The target was holo-[acyl-carrier-protein] synthase from Planctomycetaceae.

Target sequence: MGTSLCETIRIGRLIERHGERFLSRIYTPAEIIACRERTEYLQQFTMYWAIKDATVRAIGPYAGPGLSWREVLVQEDGNYRFEIVLRGELALVADRMKIGKIMVSAAHCRTMATANVIALHESLPAL

Starting minibinder sequence: PPELEKEIRKTVKEIIKLQHKSVEKLPQNFREAGLILTAPIILEFEVLGRKFKLTITVEGNEIVKIELN

Predicted starting complex, target first:
Amino acid sequence: MGTSLCETIRIGRLIERHGERFLSRIYTPAEIIACRERTEYLQQFTMYWAIKDATVRAIGPYAGPGLSWREVLVQEDGNYRFEIVLRGELALVADRMKIGKIMVSAAHCRTMATANVIALHESLPAL
Amino acid sequence: PPELEKEIRKTVKEIIKLQHKSVEKLPQNFREAGLILTAPIILEFEVLGRKFKLTITVEGNEIVKIELN
């Protein structure tokens, strides 16, 4: 299991200092669009960061040092229900670890976001 | 210092509120998976330049223990 807590002001400072260079290093173009469509876009970026960080903490220790957080794709259905799609080296790591399902929960307020990620082995009972 | 203690309490209260919201969203997925979350949630945060660790124990969908270090 991986857990993350991220402060909104930290993300705001990174965006202010680095702009699109920061965003493009961490988020996919689709994620950037999805976050910017919200009125509270900094809170959305912060929540997506926390989800990516929690996912990396859950399965990333088995990945090489060149891990891109863009390999963790965050998809939202509009009710703060999230799905994780893995790509690249992280997807290969998850396959080698026999990960069958990734479960995600997240919450945010003005100042912080938190995420919990649980990677389930594929031999667990059918869901 | 009273100011540090006020900020720690405020921050911990917000973290606990967020964890309640996050844990509540897990029940549907966990019931379908047949899993119960039993591992402690460990969160690190910083208040006025000092680092703290909050350990939250969850059983099912309930927070049953909270420790600050």

All structures and binding effects described here were predicted by computation, not measured.

## Design 1

Binding after replacement of the binder's histidine 20 with lysine and lysine 51 with proline was predicted to be about the same. Neither position, in the helix and second strand respectively, made steady target contact before or after. The starting sequence remained the reference, the best design so far.

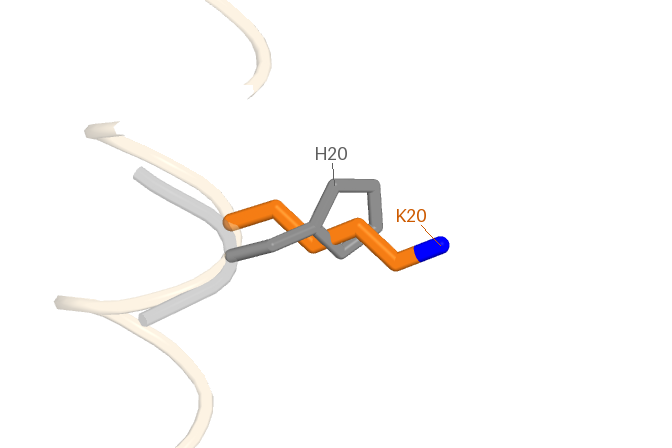
Histidine 20 to lysine, with the old side chain gray and the new orange; target residues, blue in close-ups, are too distant to appear. In every panel, a dashed line is a polar contact in that particular model; the description keeps to bonds found in a majority of the models.

## Design 2

Modeling suggested that, on changing glutamate 14 to valine and lysine 25 to arginine, the binder gained affinity. Within the helix, Arg25 kept lysine's hydrogen bond to the target's Ala106 backbone and added packing against target Tyr80, plausibly because a flat guanidinium group suits an aromatic ring. Val14 only grazed target Met112, where glutamate had packed. Both replacements entered the reference, their contributions unseparated.

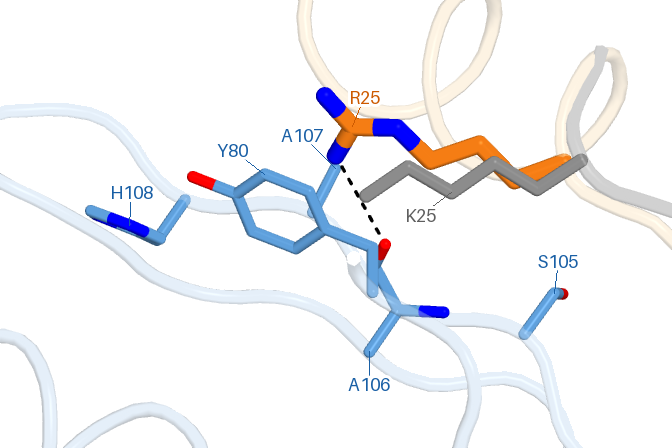
Lysine 25 to arginine, near target Tyr80 and Ala106.

## Design 3

Against the reference, the design changing leucine 35 to valine and leucine 37 to alanine was predicted to bind about equally. These loop leucines had touched the target, the first at Leu127 and the second at Met1 and Ile118. Their smaller successors lost those apparently dispensable contacts. Neither was kept.

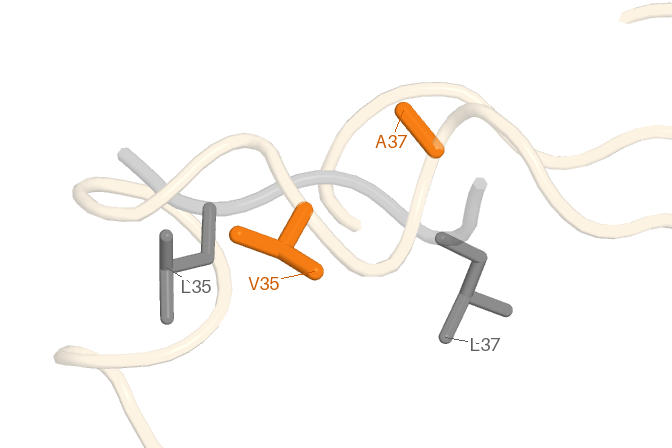
Leucine 35 to valine and leucine 37 to alanine, with the old binder superimposed on the new pose.

## Design 4

As for isoleucine 15 to valine with serine 22 to histidine, predicted binding became far worse, and no reliable complex emerged. Ile15 had rested on target Leu5, while Ser22 hydrogen-bonded to target Ser105 and Asn116. An imidazole may have overcrowded this polar site, although shortening residue 15 could also have mattered. The reference stood.

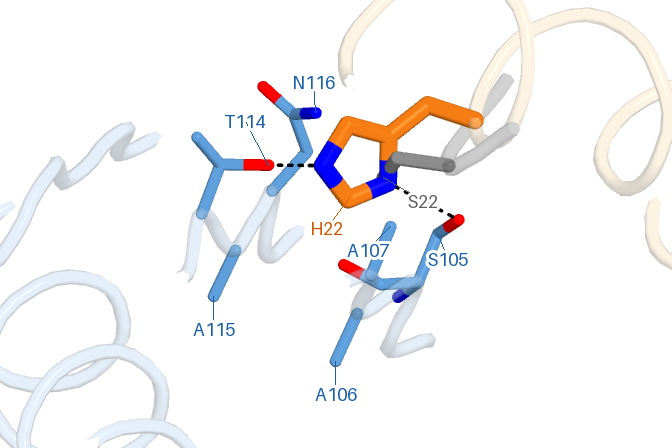
Serine 22 to histidine, near target Ser105 and Asn116.

## Design 5

With leucine 26 to glycine and phenylalanine 30 to leucine, the binder was expected to bind less tightly. Leu30 retained phenylalanine's contacts with target Met103 and Ile118, but Gly26 scarcely reached target Ser105, where leucine had packed. Although contacts formed elsewhere, the binder's Arg25 lost its hydrogen bond; flexible glycine may have loosened the helix. Both replacements were dropped.

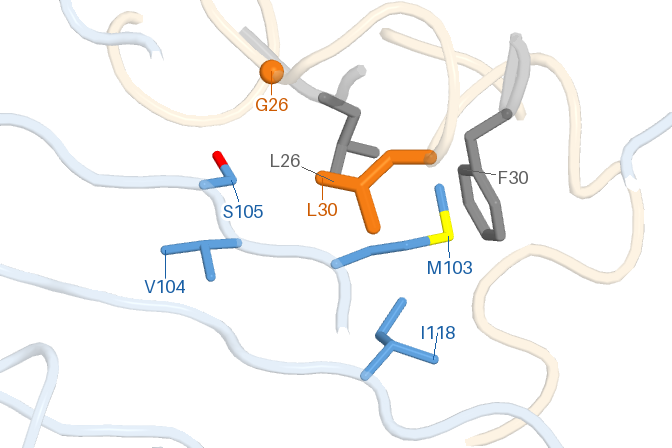
Leucine 26 to glycine and phenylalanine 30 to leucine, near target Met103, Ser105 and Ile118.

## Design 6

Changing leucine 4 to isoleucine and leucine 18 to isoleucine probably improved binding, according to the prediction. Position 4 made no steady contact. Ile18 kept the target's Cys109 and Met112 as partners but exchanged Ala107 and His108 for Ala113 and Thr114. The binder also gained packing at Gln19 and Phe45 while losing a backbone hydrogen bond at Ile42, so no single cause stood out. This design became the reference.

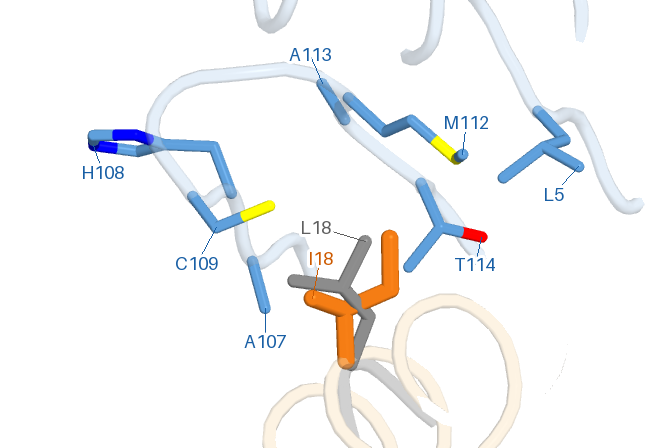
Leucine 18 to isoleucine, near target Cys109, Met112 and Thr114.

## Design 7

Binding after changing arginine 25 to glutamate and glutamate 32 to tyrosine was predicted to be far weaker, with no dependable pose. Arg25 had engaged the target's Tyr80, Ala107 and Ala106 backbone, whereas Glu32 merely brushed target Leu127. Glutamate at 25, shorter and unable to donate a hydrogen bond, seemed the likelier cause. The reference was retained.

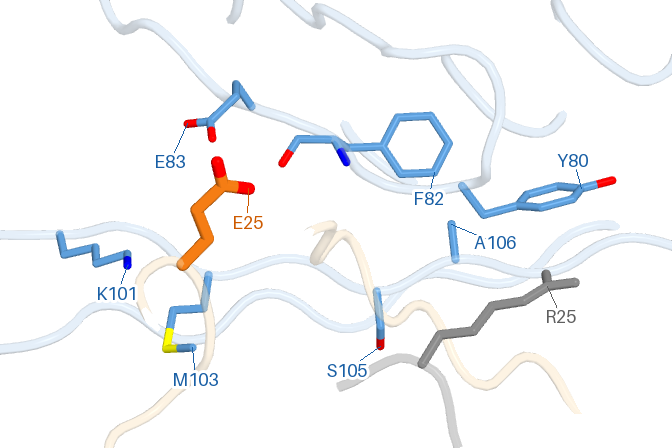
Arginine 25 to glutamate, overlaid on the reference pose near target Tyr80 and Ala106.

## Design 8

Modeling suggested that, on changing arginine 25 to tryptophan and leucine 43 to phenylalanine, the binder lost much of its affinity. Its placement became uncertain. A rigid indole may have failed to reproduce arginine's reach to the target backbone, or phenylalanine may have crowded target Thr3, against which the first strand's Leu43 had lain. Neither was adopted.

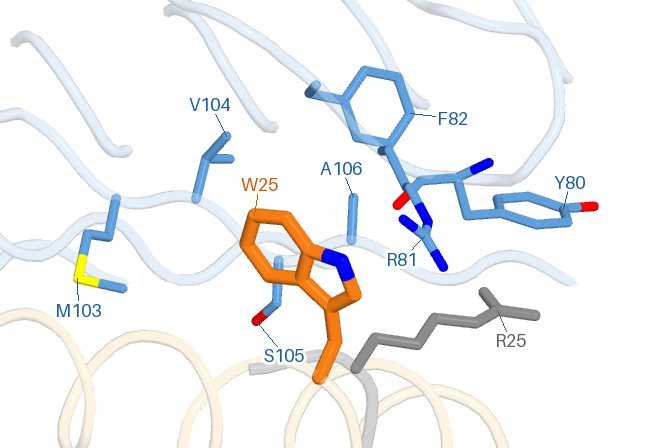
Arginine 25 to tryptophan, overlaid on the reference pose near target Tyr80, Arg81 and Ala106.

## Design 9

Compared with the reference, the design changing isoleucine 15 to tyrosine and arginine 25 to tryptophan was predicted to bind far more weakly. It could not be positioned reliably. Suspicion again fell on Trp25, but tyrosine might also have been too large for Ile15's place against target Leu5 and Met112. The reference stayed.

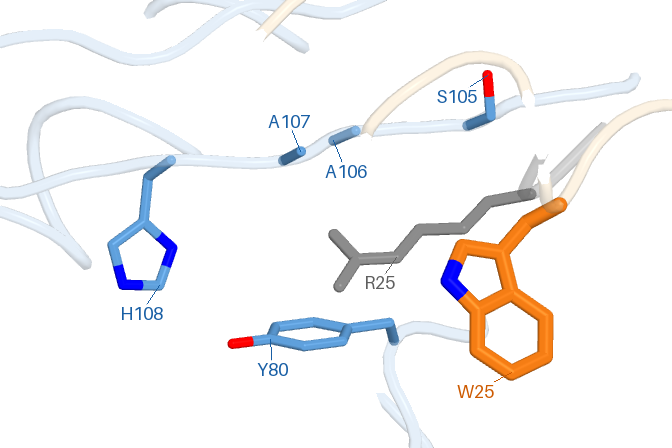
Arginine 25 to tryptophan, near target Tyr80, Ala106 and His108.

## Design 10

In the case of arginine 25 to lysine with alanine 39 to valine, computed binding worsened. Lys25 preserved the hydrogen bond to target Ala106 but lost the packing against target Tyr80 and Ala107. The binder's Phe45 also left target Leu5. Strand position 39 newly reached target Met1, apparently without compensating. Both replacements were discarded.

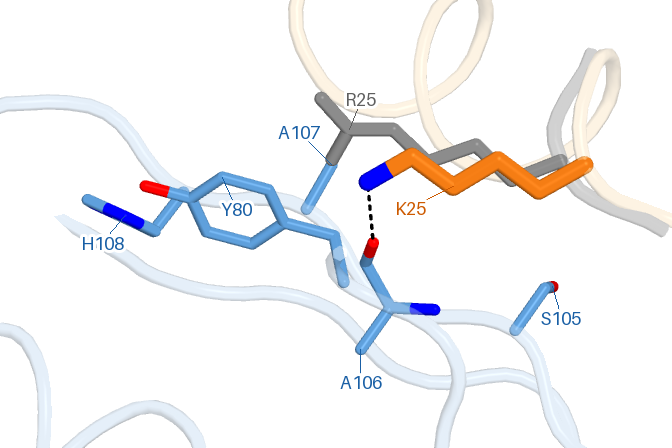
Arginine 25 to lysine, near target Tyr80, Ala106 and Ala107.

## Design 11

With leucine 26 to glutamine and alanine 33 to tryptophan, the binder was expected to bind far less tightly, and its pose was unresolved. Leu26 had leaned on target Ser105, and Ala33 had skimmed target Leu124 and Leu127. Either lost hydrophobicity or added bulk could have disturbed this end of the helix. The reference was unchanged.

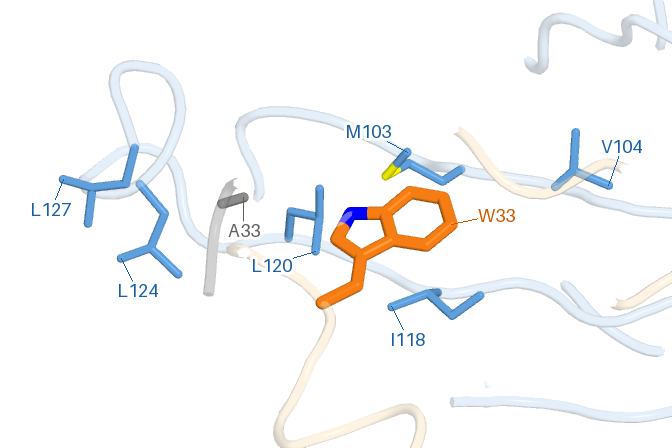
Alanine 33 to tryptophan, overlaid on the reference pose near target Leu120, Leu124 and Leu127.

## Design 12

Changing isoleucine 18 to valine and proline 40 to lysine was predicted to impair binding severely, leaving no trustworthy complex. Valine may have underfilled Ile18's site beside target Cys109 and Met112. Pro40 had hardly touched target Met1, but its ring might have shaped the first strand. Neither replacement was kept.

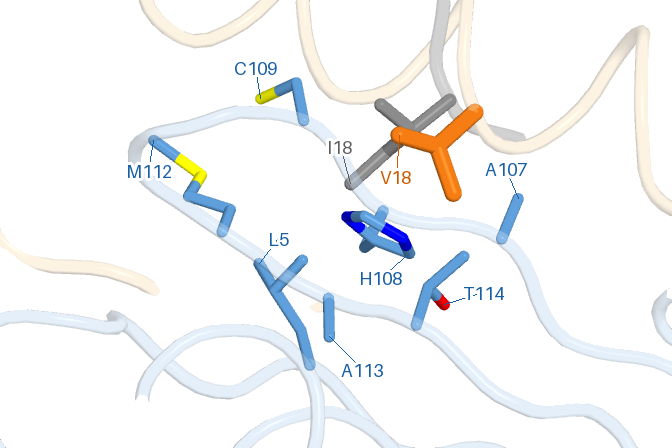
Isoleucine 18 to valine, overlaid on the reference pose near target Cys109 and Met112.

## Design 13

Binding after changing alanine 33 to leucine and isoleucine 41 to tryptophan was predicted to be weaker. Leu33 settled against target Leu127, which alanine had only grazed. In the first strand, Trp41 kept the target's Met1 as a partner and traded its Thr3 for Asn116 and Ile118. These contacts did not readily explain the decline, and the reference stood.

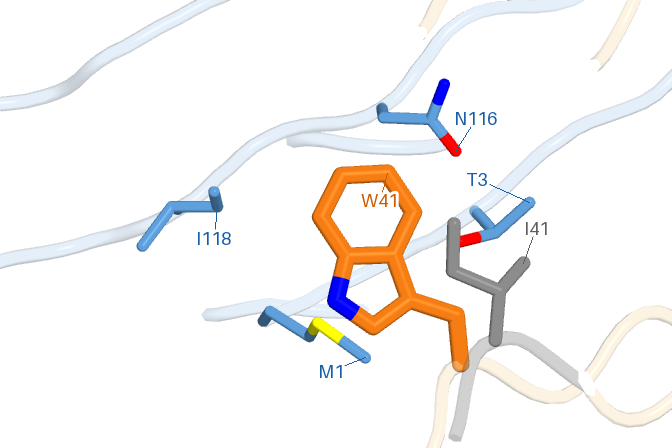
Isoleucine 41 to tryptophan, near target Met1, Thr3, Asn116 and Ile118.

## Design 14

Modeling suggested that, on changing arginine 25 to glutamate and phenylalanine 30 to glutamine, the binder's affinity fell sharply. No convincing pose was found. Besides repeating the charge reversal at 25, this design put a polar amide where phenylalanine had covered the target's hydrophobic Met103 and Ile118. Either could have been responsible, and both were dropped.

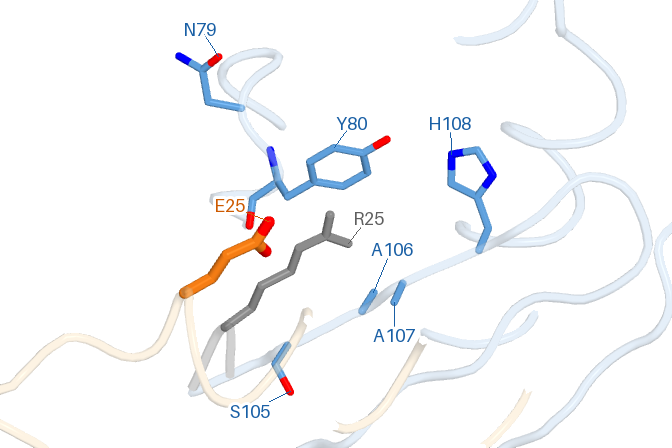
Arginine 25 to glutamate, overlaid on the reference pose near target Asn79, Tyr80 and Ala106.

## Design 15

Against the reference, the design changing isoleucine 18 to leucine and proline 27 to valine was predicted to bind far more tightly. Leu18 kept isoleucine's contacts and recovered target Ala107 and His108. Val27 lost proline's contact with target Met103, which the binder's Leu26 took up. Since the opposite replacement at 18 had accompanied a gain in design 6, leucine alone was a doubtful explanation; removing proline may have let the helix seat better. This design became the reference.

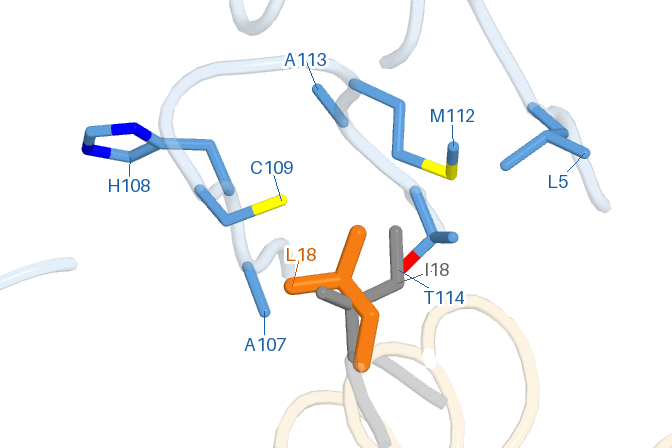
Isoleucine 18 to leucine, near target Ala107, His108 and Met112.

## Design 16

When it came to leucine 18 to tyrosine with arginine 25 to lysine, predicted binding stayed about level. Tyr18 kept most of leucine's contacts but lost target Ala113 and Thr114. Lys25 held the target's Ala106 backbone without reaching its Tyr80. A regained hydrogen bond from binder Ser22 to target Ser105 may have offset the losses. Neither replacement was adopted.

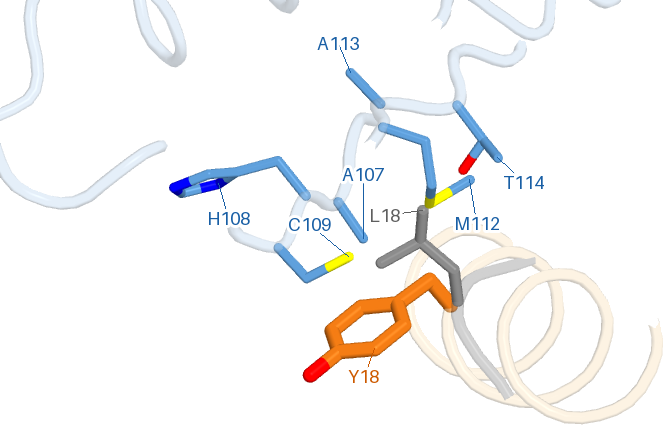
Leucine 18 to tyrosine, near target His108, Cys109 and Met112.

## What the predictions favored

Design 15 was the best overall, with a confidently modeled interface and far stronger predicted binding than the start. It carried leucine 4 to isoleucine, glutamate 14 to valine, lysine 25 to arginine and proline 27 to valine.

Final sequence: PPEIEKEIRKTVKVIIKLQHKSVERLVQNFREAGLILTAPIILEFEVLGRKFKLTITVEGNEIVKIELN

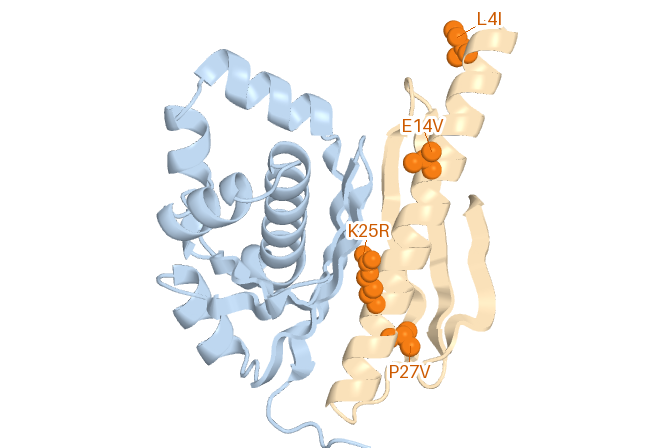
The final complex, with the target pale blue, the binder pale orange and side chains differing from the start as orange spheres.

The predictions favored a helix laying hydrophobic side chains across the target's strands: Ile15 on target Leu5 and Met112, Leu18 between target Ala107 and Thr114, and Leu26 and Phe30 over target Met103 and Ile118. Position 18 accommodated leucine, isoleucine or tyrosine. Polar contacts came from Gln19 and the small Ser22, bonding to the target's Ser105, Thr114 and Asn116 patch, and from a long, positively charged donor at 25, with arginine's advantage over lysine apparently depending on context. Binder strand residues 41 to 45 secured the target's N-terminal segment, while loop positions 35 and 37 mattered little.

Because replacements came in pairs, individual preferences remained inferences. The predictions nevertheless argued against glutamate or tryptophan at 25 and, more tentatively, against bulk at 15, 22, 33, 41 or 43, valine at 18, smaller or polar residues at 26 and 30, and proline at 27.